# Minibinder against an LTXXQ motif family protein

The target is an LTXXQ motif family protein from Cryptobacteroides.

Target sequence: MKRFFMSAAVMLLAAMAVANAQPHHRCGQDWRDRVRSERVAFLTAEMNLTPAEAEDFWPVYNRIQQERRDAQKEIMEAYKSLEALVDEGVSGKAMSEATDRYLAAIGQKNKVCGKGYEELMKVLPPDKVAKMFVAEERFRRDQIHRLHHDDGPVPARPGHHRHWR

Starting binder: YSFEIVNLFSELIDLLYDYVSSDDPDEGRAMLAFSVDQVKDEVEDDEHAQRILSQFKKIVESNDLDDAERLLRKIAR

Structure prediction before any mutation:
């Protein structure tokens, strides 16, 4: 009961922000709103975010996530360019530059994560940022555990007791 | 699962969200495919992890956003 009230309040805040920003049809995006709302609800509850804290937190957190996605895209593009040169047998300076681009992309992703979380420390007390890291790990593990029990091959193994591992 | 394996699957899940939400589905599929290939080698000896990975591999192969949505519904509650 209490958790549903928390989830509903968080969903309303997120929905209000989205509704104010767009005149879009929502029929094809209902499931996406629910997925986003689950993460929002879980983190809000685990971090014990107040409404004021949530207003400051989510814009920063969402920007960090977008920057991580952009950095991951660069890693893929840099890898694909490097792979193509290796497969073609190209050598010398072009190979060196593609290698450098790939290594720089790896470094940039790490840099985005570090700088992003420094920004979170400016809008939340350190104990709430610590709770965020723990909550993220718990959320990830719960999502993965749900995939163990899909309608594919029959799960039958002791290893699906996630809390032990 | 180790933290490394959890991190690898978490990135696949994030890429799946991006795939279904992207204005450029070809790019989203390419990102997902790249990550699937990277994870494949890391979970080669783990039958349960391979079963999870195969669900993402099916999404890449089908290139069907309805299939991707069905997988996200299993993950989301």
């Amino acid at each position: 009961m209490k958790r549903f009230f928390m989830s509903a309040a968080v969903m309303l805040l997120a929905a209000m922000a989205v509704a104010n920003a767009q005149p879009h049809h929502r029929c094809g995006q209902d499931w996406r709103d629910r997925v986003r709302s689950e993460r929002v609800a879980f983190l809000t509850a685990e971090m014990n975010l107040t409404p004021a804290e949530a207003e400051d937190f989510w814009p920063v957190y969402n920007r960090i996530q977008q920057e991580r996605r952009d950095a991951q895209k660069e890693i893929m593009e840099a890898y694909k360019s490097l792979e193509a040169l290796v497969d073609e047998g190209v050598s010398g300076k072009a190979m060196s530059e593609a290698t450098d681009r790939y290594l720089a992309a790896i470094g940039q992703k790490n840099k985005v994560c570090g700088k992003g979380y420094e920004e979170l420390m400016k809008v939340l007390p350190p104990d709430k940022v610590a709770k965020m890291f723990v909550a993220e790990e718990r959320f990830r593990r719960d999502q993965i555990h749900r995939l163990h029990h899909d309608d594919g091959p029959v799960p039958a193994r002791p290893g699906h007791h996630r809390h032990w591992r | 699962y180790s933290f490394e394996i959890v991190n690898l699957f978490s990135e696949l899940i994030d890429l799946l969200y991006d795939y279904v939400s992207s204005d450029d589905p070809d790019e989203g599929r390419a990102m997902l495919a790249f990550s699937v290939d990277q994870v494949k080698d890391e979970v080669e000896d783990d039958e349960h992890a391979q079963r999870i990975l195969s669900q993402f591999k099916k999404i890449v192969e089908s290139n069907d956003l309805d299939d991707a949505e069905r997988l996200l519904r299993k993950i989301a509650r």

All structures here are modeled, and every binding outcome is predicted from them rather than measured.

## The faces of binder helices 1 and 2

The first design carries p.Val6Trp/p.Ser10Tyr/p.Met31Asp/p.Phe34Gln. In helix 1, Val6 touches target Arg140, Arg141 and Ile144, and Ser10 touches Arg140. In helix 2, Met31 meets target Gln72, Lys73 and Met76, and Phe34 meets Met76 and Tyr79. With these mutations, predicted binding declines. Tyr10 hydrogen-bonds to target Glu137, but the binder repositions and both polar replacements leave Met76, probably sacrificing useful nonpolar contact.

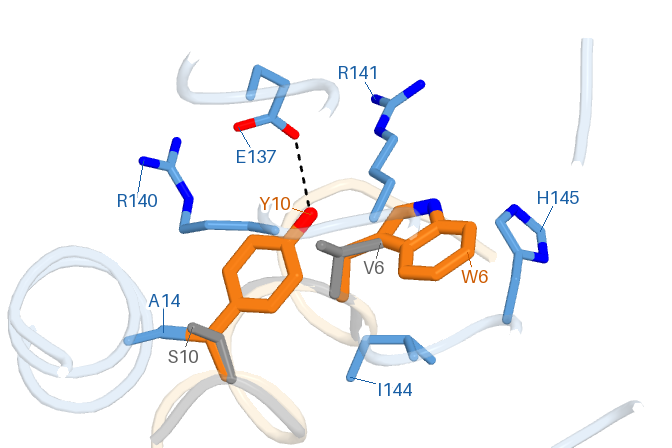
p.Val6Trp/p.Ser10Tyr near target Glu137, Arg140, Arg141 and Ile144, with old side chains gray, new ones orange and target residues blue. Here and below, any dashes link polar atoms that lie close in one sampled model; the text goes by what most predictions agree on, which may be fewer bonds.

Next is p.Phe3His/p.Asp37Met/p.Glu47Pro/p.Lys74Arg. Phe3 rests against target Glu137, Lys74 pairs with target Asp150, and the other two lack lasting contacts. This binder outperforms the baseline in the model and replaces it. In an altered pose, His3 hydrogen-bonds to Glu137, Met37 reaches target Tyr79, and Arg74 bonds to the target's Leu147 backbone. Any of these may contribute.

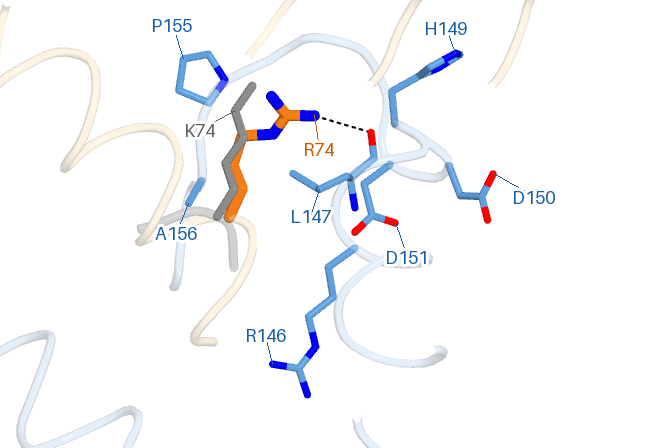
p.Lys74Arg near target Arg146, Leu147 and Asp150.

p.Asn7Gln lengthens a helix 1 amide that hydrogen-bonds to target Arg140. It raises predicted affinity and is kept. Gln7 bonds to target Glu137 instead, while binder Asp14 pairs with Arg140, plausibly a better partner for that positive charge.

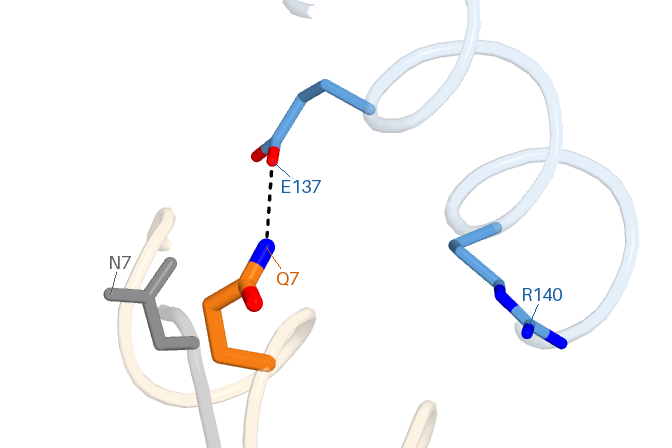
p.Asn7Gln with target Glu137 and Arg140.

p.Gln38Met replaces a helix 2 residue hydrogen-bonded to target Gln72. It hinders modeled binding and is dropped. The binder moves and Met38 only grazes target Tyr102, apparently giving up a polar bond for little packing.

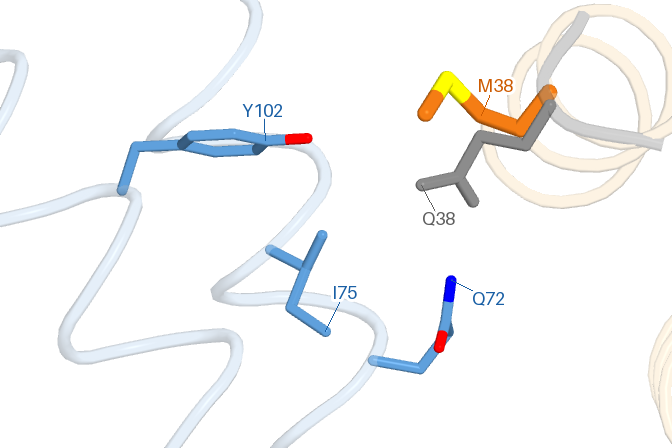
p.Gln38Met near target Gln72, Ile75 and Tyr102.

## The binder's N-terminal region and helix 4

In p.Tyr1Phe/p.His3Phe/p.Leu72Met/p.Arg74Lys, the outgoing Tyr1, His3 and Arg74 hydrogen-bond to target His148, Glu137 and the Leu147 backbone, respectively, while Leu72 touches target Val35. The predicted hold is looser, so the baseline stays. Those bonds vanish as the binder resettles, perhaps outweighing the restored salt bridge from Lys74 to target Asp150.

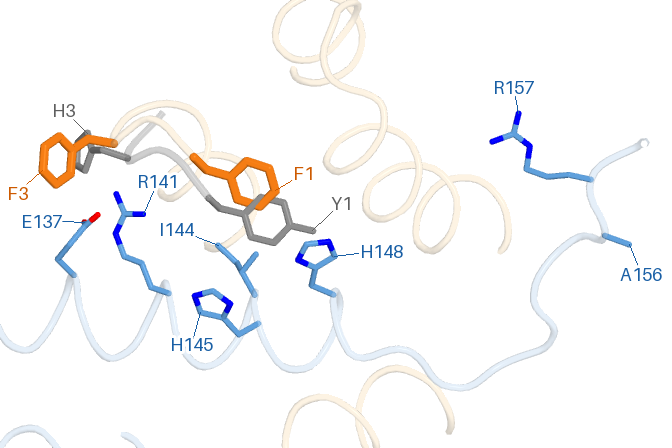
p.Tyr1Phe/p.His3Phe near target Glu137, Arg141, Ile144 and His148.

p.Val6Lys changes a helix 1 residue nestled against target Glu137, Arg141 and Ile144. Per the model, binding moves sharply downward, and the mutation is discarded. No reliable placement emerges, so new contacts are unknown. A long, positive side chain probably fits poorly beside Ile144 and the target's arginines.

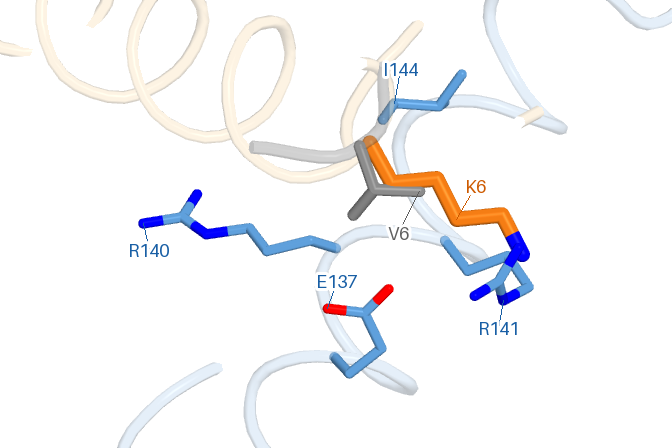
p.Val6Lys overlaid on the earlier pose, beside target Glu137, Arg140, Arg141 and Ile144.

p.Val39Thr/p.Leu72Met alters Val39 in helix 2, which has no persistent target partner, and Leu72 in helix 4, which touches target Val35. Predicted binding improves, making this the baseline. Met72 and binder Val20 now lie against target Trp31, while Thr39 stays unengaged and Gln7 loses its bond to target Glu137. Covering the tryptophan's broad ring may help, although Met72 also appears in the earlier, poorer combination and is never tested alone.

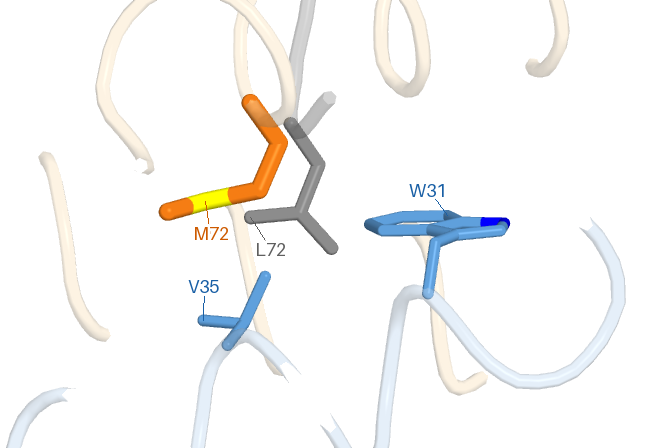
p.Leu72Met with target Trp31 and Val35.

The next design is p.Val6Pro/p.Asp14Glu/p.Arg51Phe/p.Arg77Gln. Val6 touches target Arg141 and Ile144, Asp14 bridges to target Arg39 and Arg140, Arg51 has no stable partner, and Arg77 lies near the like-charged target Arg146. It underperforms the baseline by a wide predicted margin and is dropped. Gln77 removes that charge clash, but Glu14 switches to target Arg68, Pro6 leaves Ile144, and binder Tyr1 loses its hydrogen bonds. Proline may also distort helix 1.

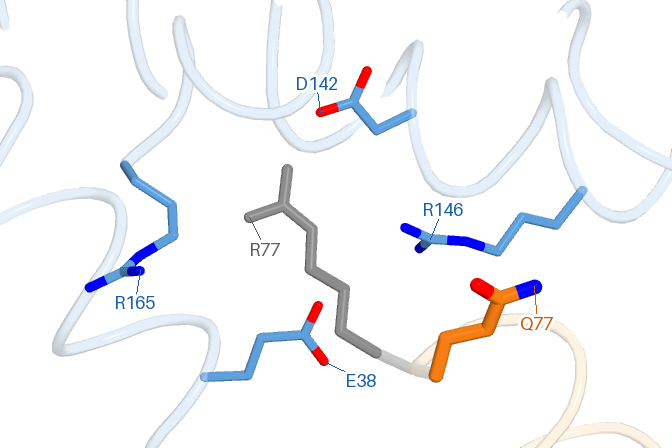
p.Arg77Gln near target Glu38, Asp142 and Arg146.

p.Tyr1Phe/p.Ala30Asp changes Tyr1, which touches target Ile144 and hydrogen-bonds to His148 and Arg141, and Ala30, which touches target Met76. Predicted affinity stays about the same, and the baseline is retained. Phe1 keeps the packing and the backbone bond to Arg141 but loses the His148 bond, while Asp30 adds a salt bridge to target Lys80. The effects may be small or may cancel.

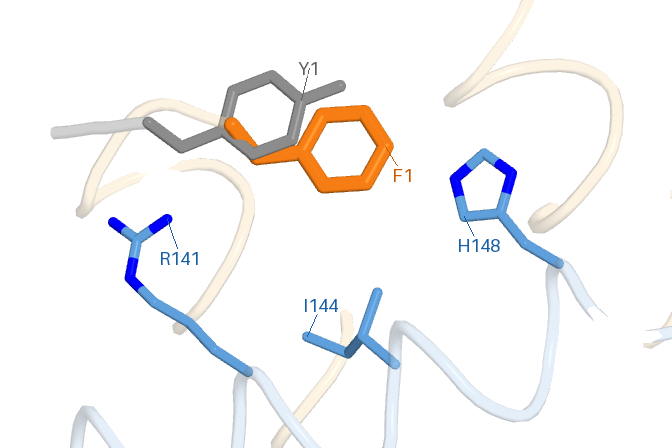
p.Tyr1Phe with target Arg141, Ile144 and His148.

p.Ser2Phe enlarges a loop residue that only brushes target Arg141. It greatly hinders modeled binding and is not kept. Phe2 lies against target Ile144, His145 and His148, while binder Tyr1 loses its hydrogen bonds and its Ile144 contact. The new ring seems to displace a better-suited neighbor.

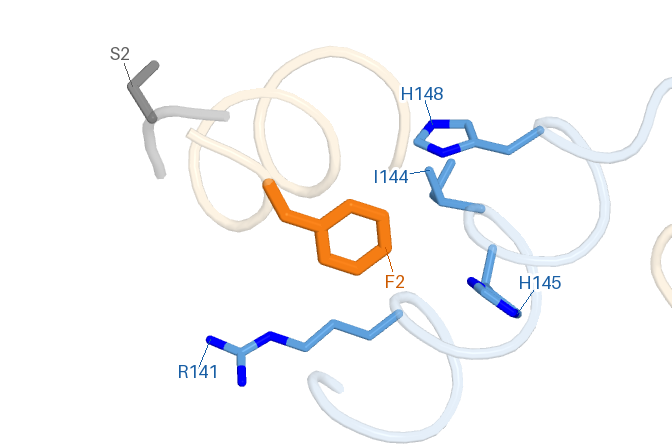
p.Ser2Phe near target Arg141, Ile144, His145 and His148.

## Around target Trp31 and Leu147

In p.Phe9Met/p.Val20Phe/p.Arg73Leu/p.Ile75Leu, the original Phe9 touches target Ile144, Val20 and Arg73 touch target Trp31, and Ile75 touches target Gln143 and Leu147. The predicted hold is much looser, leaving the baseline in place. Each replacement keeps those partners, so local contacts explain little. The changed shapes may move the binder, whose Asp14, Tyr17 and Gln55 lose polar bonds.

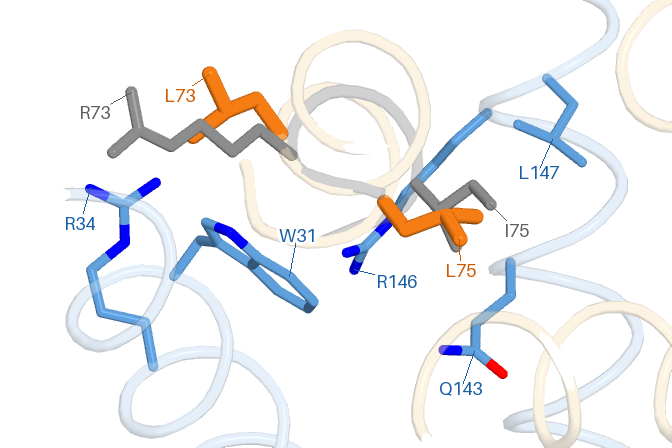
p.Ile75Leu/p.Arg73Leu near target Trp31, Gln143, Arg146 and Leu147.

p.Ile75Thr changes only the helix 4 isoleucine, which sits against target Gln143 and Leu147 and bonds through its backbone to Arg146. Modeled binding moves far downward, and Ile75 stays. The binder reorients, and Thr75 trades those contacts for a hydrogen bond to target Glu38. Threonine is probably too small and polar to cover Leu147.

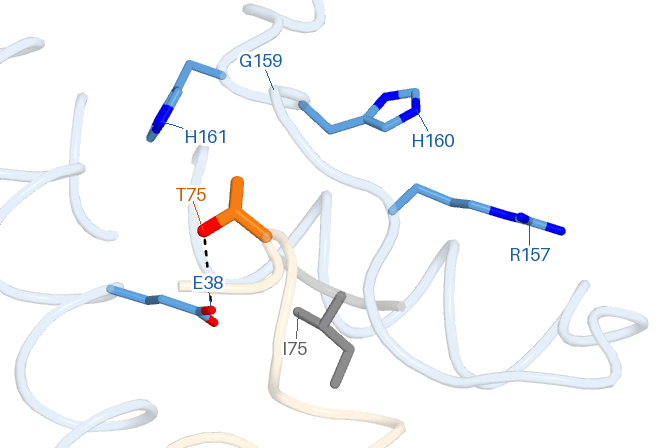
p.Ile75Thr near target Glu38, Arg157 and His160.

Next comes p.Tyr1Phe/p.Val20Leu/p.Glu42Lys/p.Ala76Val. Tyr1 engages target Arg141, Ile144 and His148, Val20 meets target Trp31 and Arg32, Ala76 touches target Val35, and Glu42 has no regular partner. Predicted binding declines, so none is adopted. Leu20 and Val76 keep their contacts, but Phe1 leaves His148 and binder Tyr17 loses its bond to the Arg32 backbone. Either loss could matter.

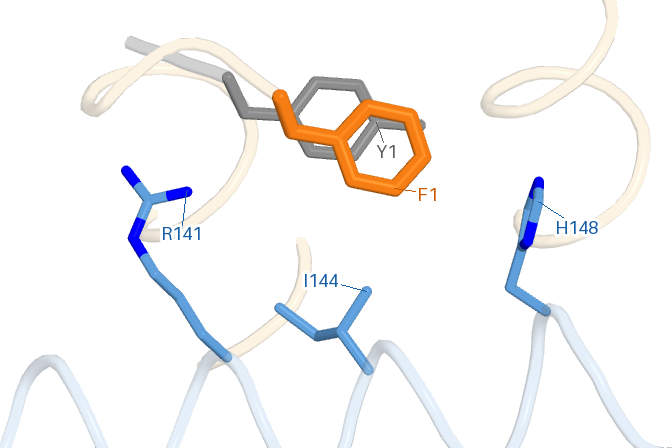
p.Tyr1Phe beside target Arg141, Ile144 and His148.

p.Glu11Asp/p.Phe34Ile/p.Ile52Ala/p.Arg77Ser shrinks four side chains. Glu11 touches target Gln72 and pairs with Lys109, Phe34 covers target Ile75, Met76 and Tyr79, Ile52 meets target Leu147 and His148, and Arg77 neighbors target Arg146. This binder falls far short of the baseline in the model and is set aside. In a changed pose, Asp11 disengages, Ile34 misses target Ile75, and Ala52 misses His148, suggesting insufficient reach.

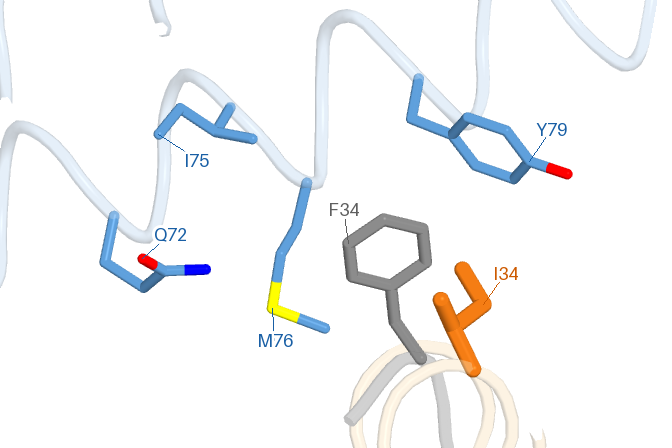
p.Phe34Ile with target Gln72, Ile75, Met76 and Tyr79.

p.Glu11Asp/p.Ala76Val alters the salt-bridge partner of target Lys109 and the loop alanine against target Val35. It lowers predicted affinity and is not carried forward. Asp11 scarcely reaches Lys109, Val76 moves to target Trp31 and Arg34, and binder Tyr17 loses its hydrogen bonds as the binder slides. The shorter acid, the bulkier loop residue or both may be responsible.

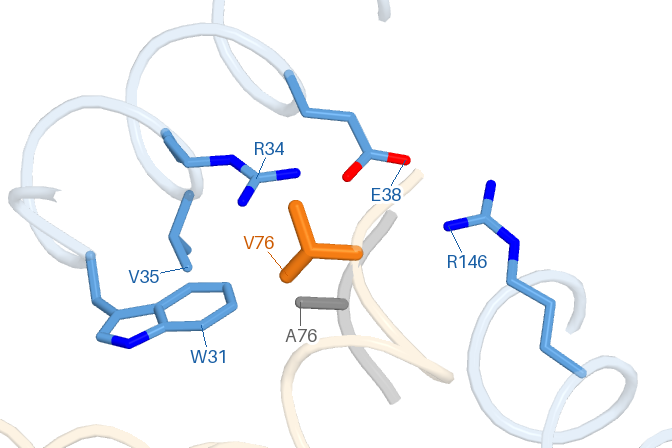
p.Ala76Val near target Trp31, Arg34 and Val35.

## The whole interface

The best design carries p.Phe3His/p.Asn7Gln/p.Asp37Met/p.Val39Thr/p.Glu47Pro/p.Leu72Met/p.Lys74Arg. It is predicted to bind far better than the starting binder, with a confidently modeled interface.

Final binder: YSHEIVQLFSELIDLLYDYVSSDDPDEGRAMLAFSVMQTKDEVEDDPHAQRILSQFKKIVESNDLDDAERLMRRIAR

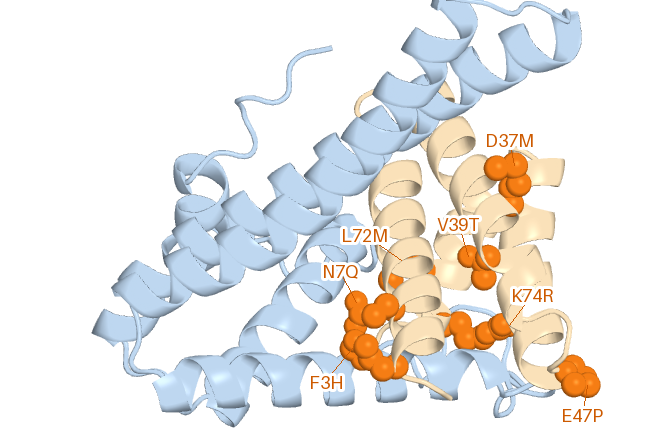
The final complex, with the target pale blue, the binder pale orange and side chains that differ from the start as orange spheres.

The predictions favor nonpolar side chains over the target's hydrophobic patches. Binder Tyr1, Val6 and Phe9 cover target Ile144, and binder Ile52, Phe56, Leu71 and Ile75 surround target Leu147. Binder Met31, Phe34 and Met37 span target Met76 and Tyr79, while Val20 and Met72 meet target Trp31.

Around these patches, the model favors binder acids that reach target cations: Glu11 to Lys109, and Asp14 to Arg39 and Arg140. It also favors hydrogen bonds from binder His3 to target Glu137, Gln38 to Gln72, and Tyr17 to Arg32 and Arg36. Glutamine is preferred over asparagine at binder position 7, although its bond to Glu137 does not persist.

Single mutations give the clearest predicted warnings: avoid lysine at binder position 6, a bulky ring at 2, a small polar residue at 75, and methionine at 38. Most other preferences rest on combined mutations and are less certain.